Q: A proline on a recombinase from Brucella lies where the binding loops of a nanobody meet. How do swaps in the nanobody affect that interface?

The target sequence is: MYSAFLRRQEGRKPSYDRKQLNAVQDMLAMGAGTSEIAKATGLTRQTVIRIGKDPVKADQTLKQWEPQGYDMQRKC

The starting nanobody is: QVKLEESGGGLVQAGGSLRLSCAASERDSRIVGMAWFRQAPGAEREFVAVITLLRDKTYYADSVKGRFTISRDNAKVTVYLQMNNLKREDTAVYFCAVTFLLGNLKAARNYVYWGQGTQVTVSS

Here is the predicted structure of the unmutated complex.
Amino acid sequence: MYSAFLRRQEGRKPSYDRKQLNAVQDMLAMGAGTSEIAKATGLTRQTVIRIGKDPVKADQTLKQWEPQGYDMQRKC
Amino acid sequence: QVKLEESGGGLVQAGGSLRLSCAASERDSRIVGMAWFRQAPGAEREFVAVITLLRDKTYYADSVKGRFTISRDNAKVTVYLQMNNLKREDTAVYFCAVTFLLGNLKAARNYVYWGQGTQVTVSS
């Protein structure tokens, strides 16, 4: 528990929240362009591109800043 | 390197059902989508269905919506395609594929590993 908490504070907070990430993922999945997604979500085009290139990392980064009440660590 | 093995194909009468399976040889944390495509003789490979692994979102080709269901078993890294109310136009080789990218999931070019395919034949 303590090491997971410290790890969350070592990185920068992502520039997107869960709602924005979900929207980017859904729009990317349907083939929307990165400029269109950026406009719809309020994110920079670079952020949209980064999410699309490594969706697992984008999700993991955001999870480090979310409440851990239902985190996988409870299963350990 | 992930290897994909499809199974469950065969001959079925129109109106019948089949369930396809696709097993990945190993877990690969880069996989973000697993999909089914199909190819009839003389045609281009076409998208059928996809499931995303981060959120279990499903997307279907219009021609199969309401009849086909994609699902997965997280424990085995296996994806399924339940095909109901089959029609002669569903006759094709069905391919399983995986992608590391959330770009246009209906485009075959975005998929990095492909299975060998399993034949589905729907008779009159």

A: All structures and outcomes here are computed predictions, not assay results. Numbering runs sequentially along each chain, without an antibody scheme. That proline, target Pro55, touches binder Val32 in CDR1, Leu54 in CDR2 and Leu102 in CDR3. The nanobody also covers a helical stretch of the target from Asn22 to Met30.

Q: If we make Val32→Ile and Leu102→Ile, do we lose affinity?

A: No, predicted affinity is kept. Ile32 leaves target Pro55 and only grazes Val56. Ile102 still rests against target Gln25, Leu28 and Pro55, but loses the backbone hydrogen bond to Ala29. The starting sequence remains the working design.

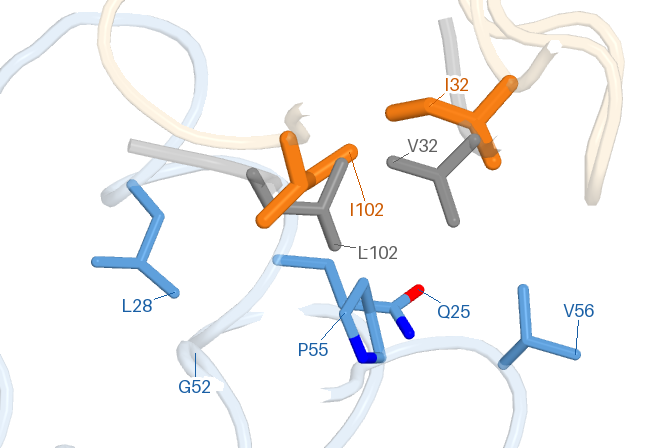
Val32→Ile and Leu102→Ile near target Leu28, Pro55 and Val56, with old side chains gray, new ones orange and target residues blue. Dashes in these pictures mark polar contacts in a single prediction; the discussion ignores those that don't recur across predictions.

Q: Would Leu54→Phe with Asn104→Gly in CDR3 count as affinity maturation?

A: No, it erodes predicted affinity. Leu54 lies against target Pro55, while Asn104 meets target Gly31 and bonds to the backbone of Leu28. The variant has no reliable placement, so added bulk and a floppier loop are only possible causes.

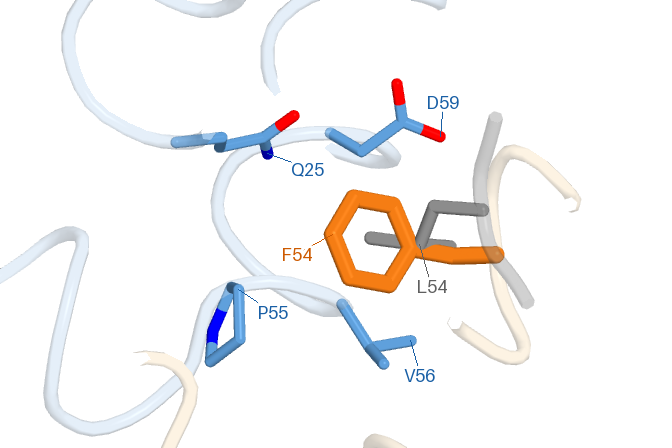
Leu54→Phe beside target Gln25, Pro55, Val56 and Asp59.

Q: Is Tyr59→Leu in CDR2 with Leu105→Ile in CDR3 predicted to improve on the working design?

A: No, it is roughly equal and is not kept. Leu59 holds target Met30 but releases Ala29, and binder positions 104 and 105 lose their backbone hydrogen bonds. A new salt bridge from binder Lys57 to target Asp26 may compensate.

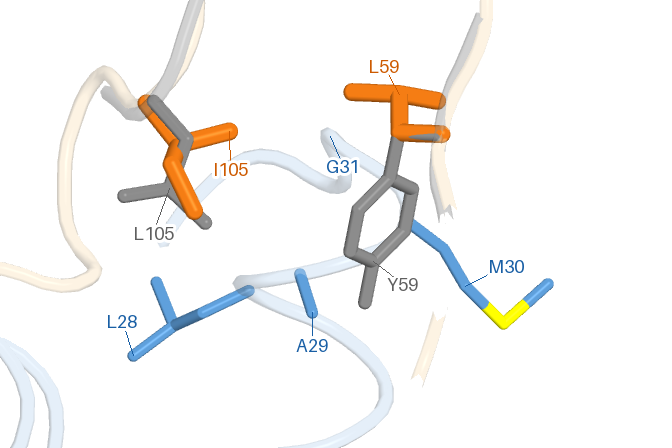
Tyr59→Leu and Leu105→Ile near target Leu28, Ala29 and Met30, with the old binder laid onto the new pose.

Q: Tyr59→Ser with Leu105→His: good idea or bad idea for binding?

A: Bad idea; predicted binding drops. The original pair covers target Ala29 and Met30. The variant's position is uncertain, but more polar side chains plausibly suit this greasy patch less well.

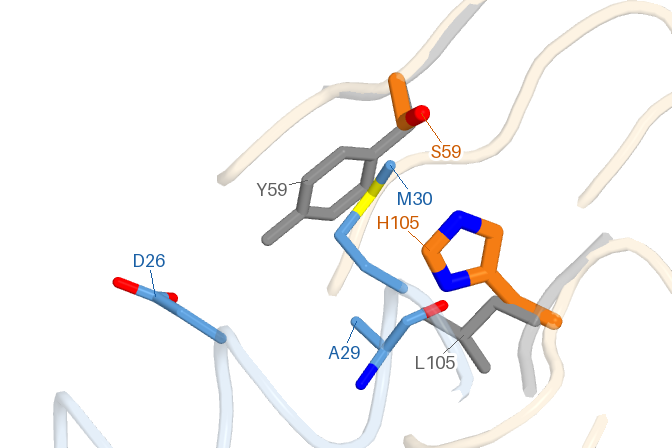
Tyr59→Ser and Leu105→His near target Ala29 and Met30, with the variant laid onto the earlier pose.

Q: How do Tyr59→Asn and Leu102→Tyr affect recognition of the target?

A: Predicted recognition suffers badly, and no dependable arrangement emerges. Tyrosine may be too large for leucine's place between target Leu28 and Pro55, and asparagine offers target Met30 little nonpolar surface. Either swap could be responsible.

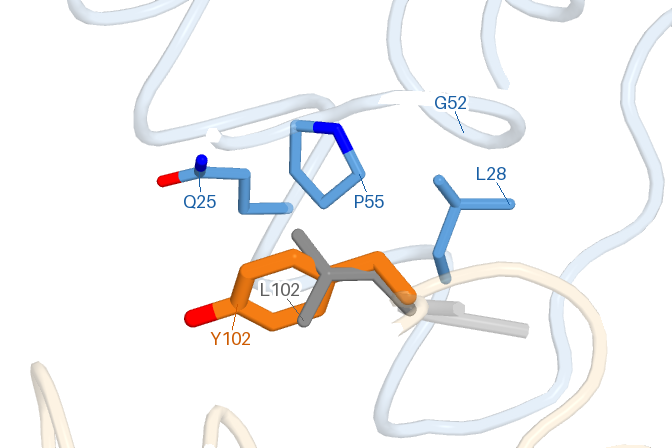
Leu102→Tyr among target Gln25, Leu28, Gly52 and Pro55.

Q: Do we lose affinity with Arg55→His and Lys57→His in CDR2?

A: Yes, predicted affinity falls. Arg55 touches target Asn22 and forms a salt bridge with Asp26, which binder Lys57 also brushes. The new contacts are unresolved, but histidine, shorter and mostly neutral, probably cannot replace that charge pairing.

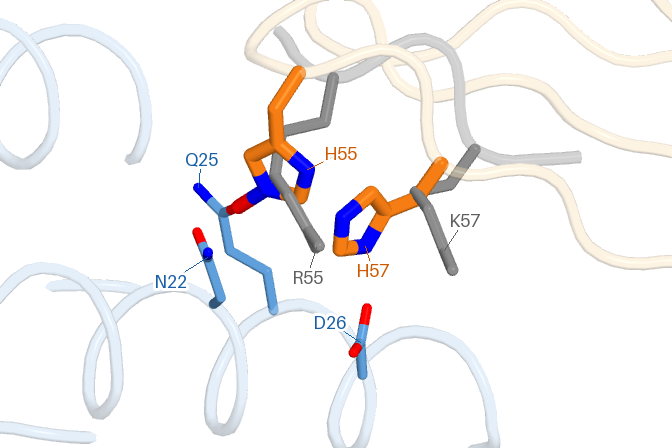
Arg55→His and Lys57→His near target Asn22, Gln25 and Asp26.

Q: Would Leu54→Gln alone mature affinity?

A: No, it erodes computed affinity, leaving the binding geometry unclear. Glutamine puts a polar amide where leucine meets the ring of target Pro55, so this position seems to prefer a nonpolar side chain.

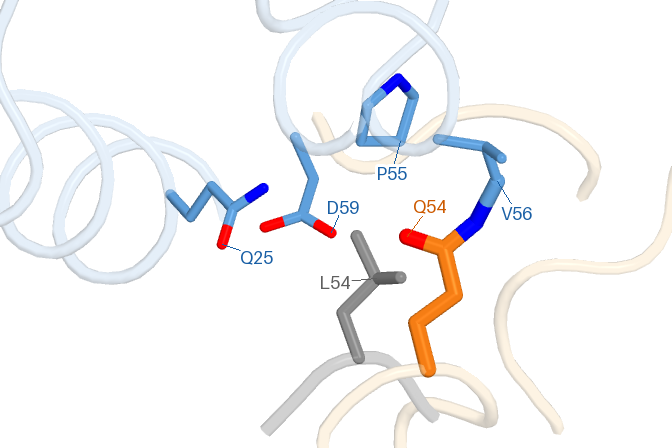
Leu54→Gln beside target Gln25, Pro55, Val56 and Asp59.

Q: Is Leu102→Glu with Lys106→Tyr, both in CDR3, a predicted improvement?

A: No, a step backward, without a trustworthy placement. A charge in leucine's seat beside target Leu28 and Pro55 is probably costly, though disturbing the contact between binder Lys106 and target Met30 may also matter.

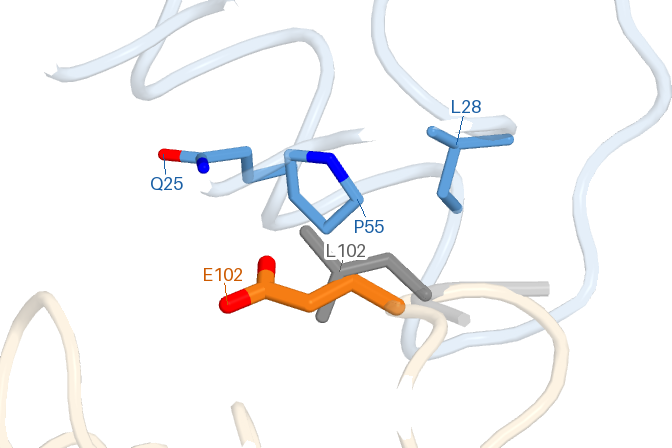
Leu102→Glu among target Gln25, Leu28 and Pro55.

Q: Tyr59→Val with Phe100→Tyr in CDR3: good idea or bad?

A: Good idea; predicted affinity rises sharply, and this becomes the working design. Val59 keeps target Met30 but releases Ala29, while Tyr100 skims target Lys53 as well as Pro55. Binder Lys57 now lies across target Ala29 and Met30, and binder Arg55 reaches target Gln25. Binder Asn104 and Leu105 lose their backbone hydrogen bonds, and that of Leu102 moves from target Ala29 to Gly52. The smaller valine may let CDR2 settle against the helix, but neither swap is tested alone.

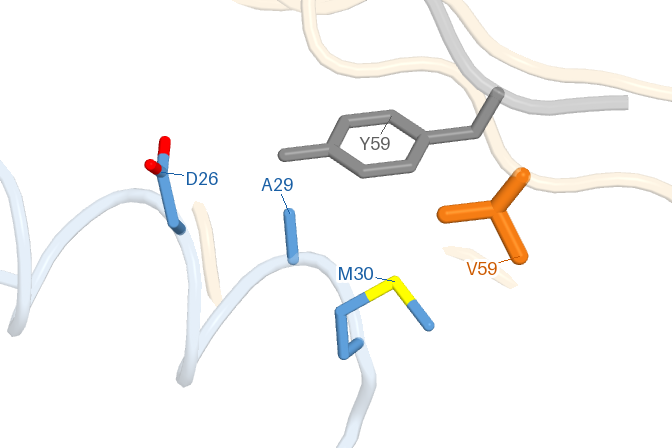
Tyr59→Val near target Asp26, Ala29 and Met30.

Q: What do Thr52→Val and Leu54→Phe in CDR2 do to recognition?

A: Modelled recognition suffers greatly. Val52 loses threonine's light touch on target Ala29, while Phe54 spreads over target Gln25, Pro55, Val56 and Asp59. The backbone bonds of binder Asn104 and Leu105 return, but Lys57 leaves target Ala29 and Met30, and binder Leu101 leaves target Lys53. Those losses may outweigh the gains.

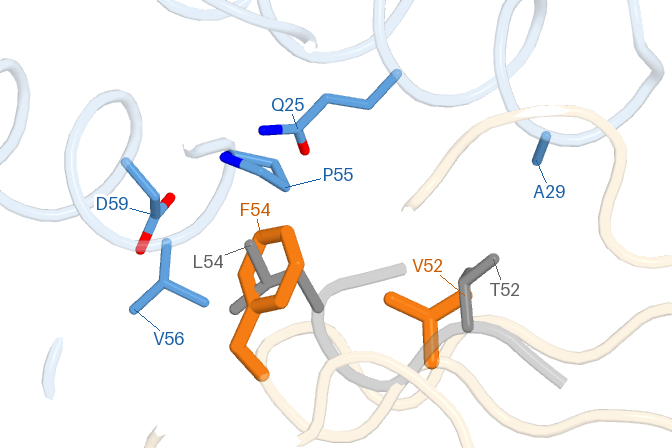
Thr52→Val and Leu54→Phe near target Gln25, Ala29, Pro55 and Asp59.

Q: If we make Val32→Ile and Leu102→Ser, do we lose affinity?

A: Yes, predicted affinity falls steeply. Both original residues touch target Pro55, and the variant cannot be placed with confidence. Serine is probably too small and polar to fill leucine's space.

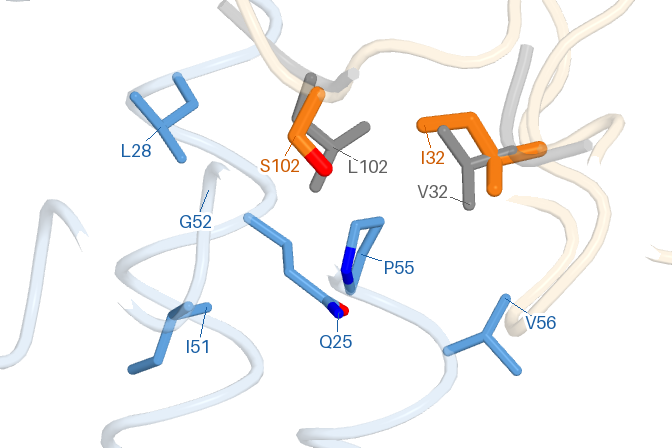
Val32→Ile and Leu102→Ser near target Leu28, Gly52 and Pro55.

Q: Would Lys57→Trp with Tyr100→Leu be affinity-maturing?

A: No, it severely erodes predicted affinity, and the new contacts are uncertain. A rigid indole may not lie over target Ala29 and Met30 as flexible lysine does. Removing the ring near target Lys53 and Pro55 could contribute.

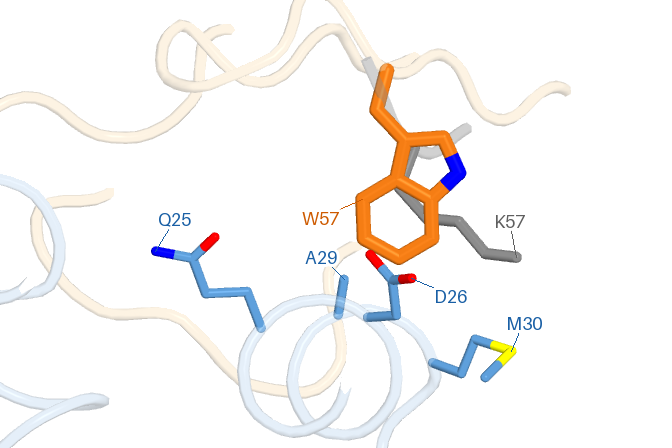
Lys57→Trp near target Gln25, Asp26, Ala29 and Met30.

Q: Are Ser29→Val and Arg30→Phe in CDR1 predicted to improve on the working design?

A: No, they are a large step backward. Val29 grazes target Val56 as serine does, Phe30 presses on it more closely than arginine, and binder Lys57 gains contact with target Asp26. These contacts do not explain the loss.

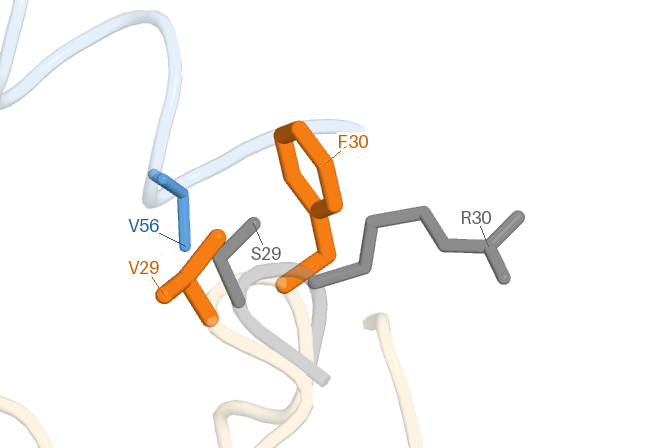
Ser29→Val and Arg30→Phe beside target Val56.

Q: Val32→Ile with Leu102→Ile again, on the current working design: good idea or bad?

A: Bad idea; predicted binding drops sharply, with no clear placement around target Pro55. The same pair is neutral in the starting design. Perhaps the rearranged interface, with binder Leu102 bonded to target Gly52, is less tolerant of isoleucine's shape.

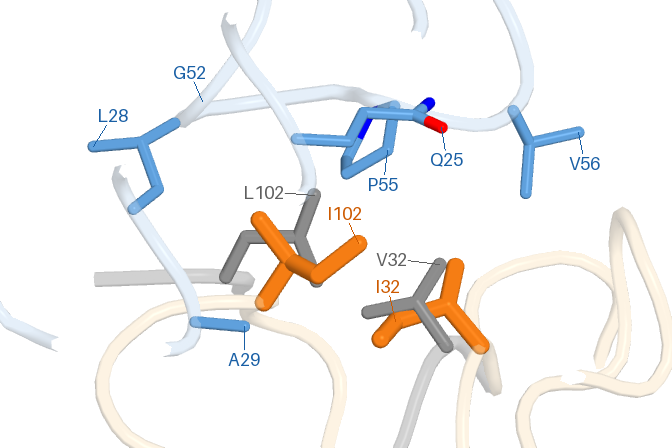
Val32→Ile and Leu102→Ile near target Leu28, Ala29, Gly52 and Pro55.

Q: What is the effect of Leu101→Thr in CDR3 on recognition?

A: Predicted recognition improves, and the swap joins the working design. Both side chains rest against target Lys53, so the contacts alone give no reason. A smaller, polar residue may be a better neighbour for that charged lysine.

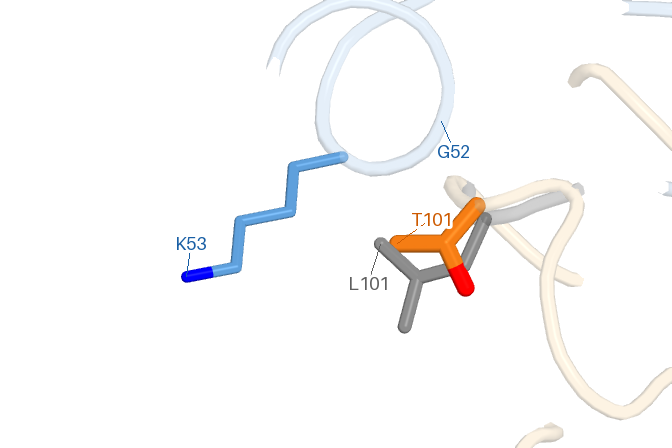
Leu101→Thr beside target Gly52 and Lys53.

Q: Does Asp28→Asn in CDR1 cost affinity?

A: No, computed affinity is kept. Neither side chain contacts the target consistently, which probably explains why the charge matters little. The working design retains aspartate.

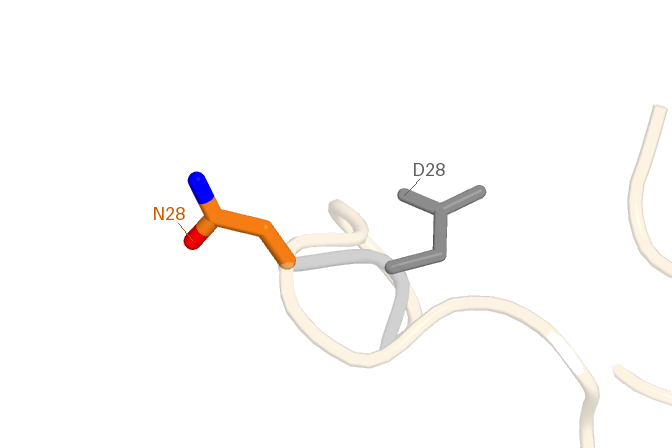
Asp28→Asn, with no target residue close enough to be drawn.

Q: Would Val32→Ser with Gly33→Ala in CDR1 mature affinity?

A: Yes, it matures predicted affinity, and both are carried forward. Ser32 keeps valine's contact with target Pro55, while position 33 has no lasting target contact before or after. Alanine might stiffen the loop, or serine might fit more easily; their effects cannot be separated.

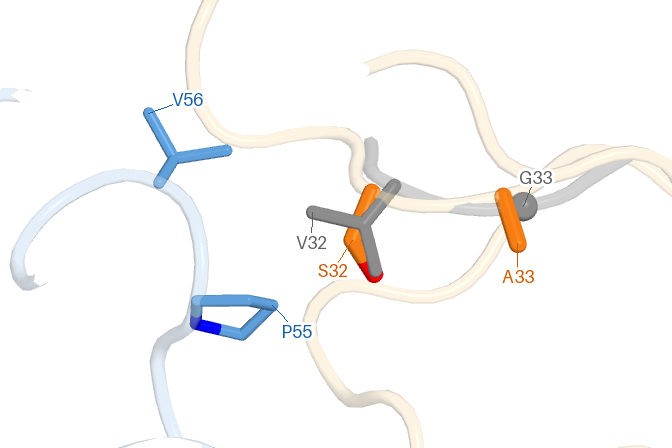
Val32→Ser and Gly33→Ala near target Pro55 and Val56.

Q: Is Leu102→Ile with Gly103→Arg in CDR3 a predicted improvement?

A: No, a large step backward. Ile102 keeps leucine's neighbours, but its backbone bond switches from target Gly52 to Ala29. Arg103 leans on target Leu28, whereas glycine only brushes Gly52. The nanobody shifts and gains hydrogen bonds to target Asn22 and Leu28, but binder Ser32, Arg55 and Lys57 lose target Pro55, Gln25 and Ala29, respectively. That displacement may be the cost.

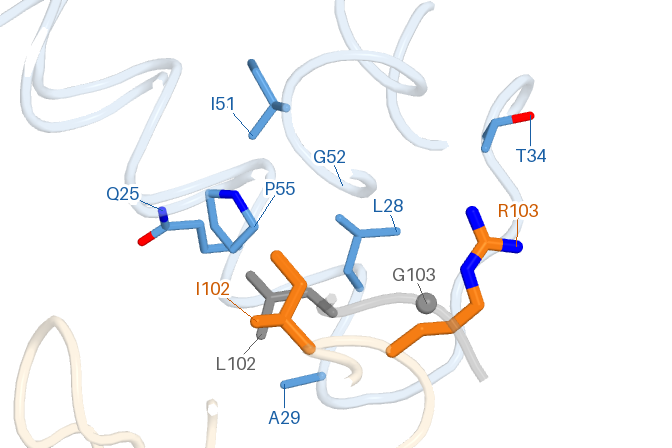
Leu102→Ile and Gly103→Arg near target Leu28, Ala29, Gly52 and Pro55.

Q: Which design comes out best overall?

A: The one carrying Val32→Ser, Gly33→Ala, Tyr59→Val, Phe100→Tyr and Leu101→Thr. It is predicted to bind far better than the start, with a confidently modelled interface.

Its sequence is: QVKLEESGGGLVQAGGSLRLSCAASERDSRISAMAWFRQAPGAEREFVAVITLLRDKTVYADSVKGRFTISRDNAKVTVYLQMNNLKREDTAVYFCAVTYTLGNLKAARNYVYWGQGTQVTVSS

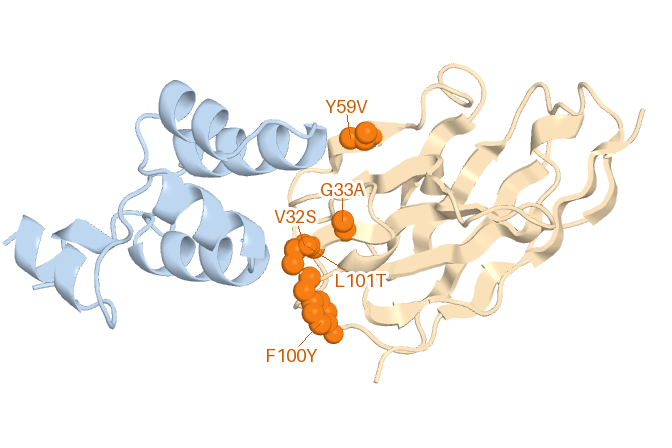
The whole final complex, with the target pale blue, the binder pale orange and side chains that differ from the start as orange spheres.

Q: What does this target want from a binder?

A: The predictions favor leucines around target Pro55. Binder Leu102 also meets target Gln25 and Leu28 and bonds to the Gly52 backbone, while binder Leu54 ends up reaching target Gln25, Val56 and Asp59. Along the helix, they favor binder Arg55 paired with target Asp26, and binder Lys57, a compact Val59 and Leu105 covering target Ala29 and Met30. Small polar residues suit binder positions 32 and 101.

They disfavor variants with phenylalanine or glutamine at binder position 54, histidines at 55 and 57, or aromatic, charged or small polar residues at 102, where even isoleucine is risky. Most of that evidence comes from paired swaps, so individual blame is tentative, and a pair tolerated in one design may be costly in another.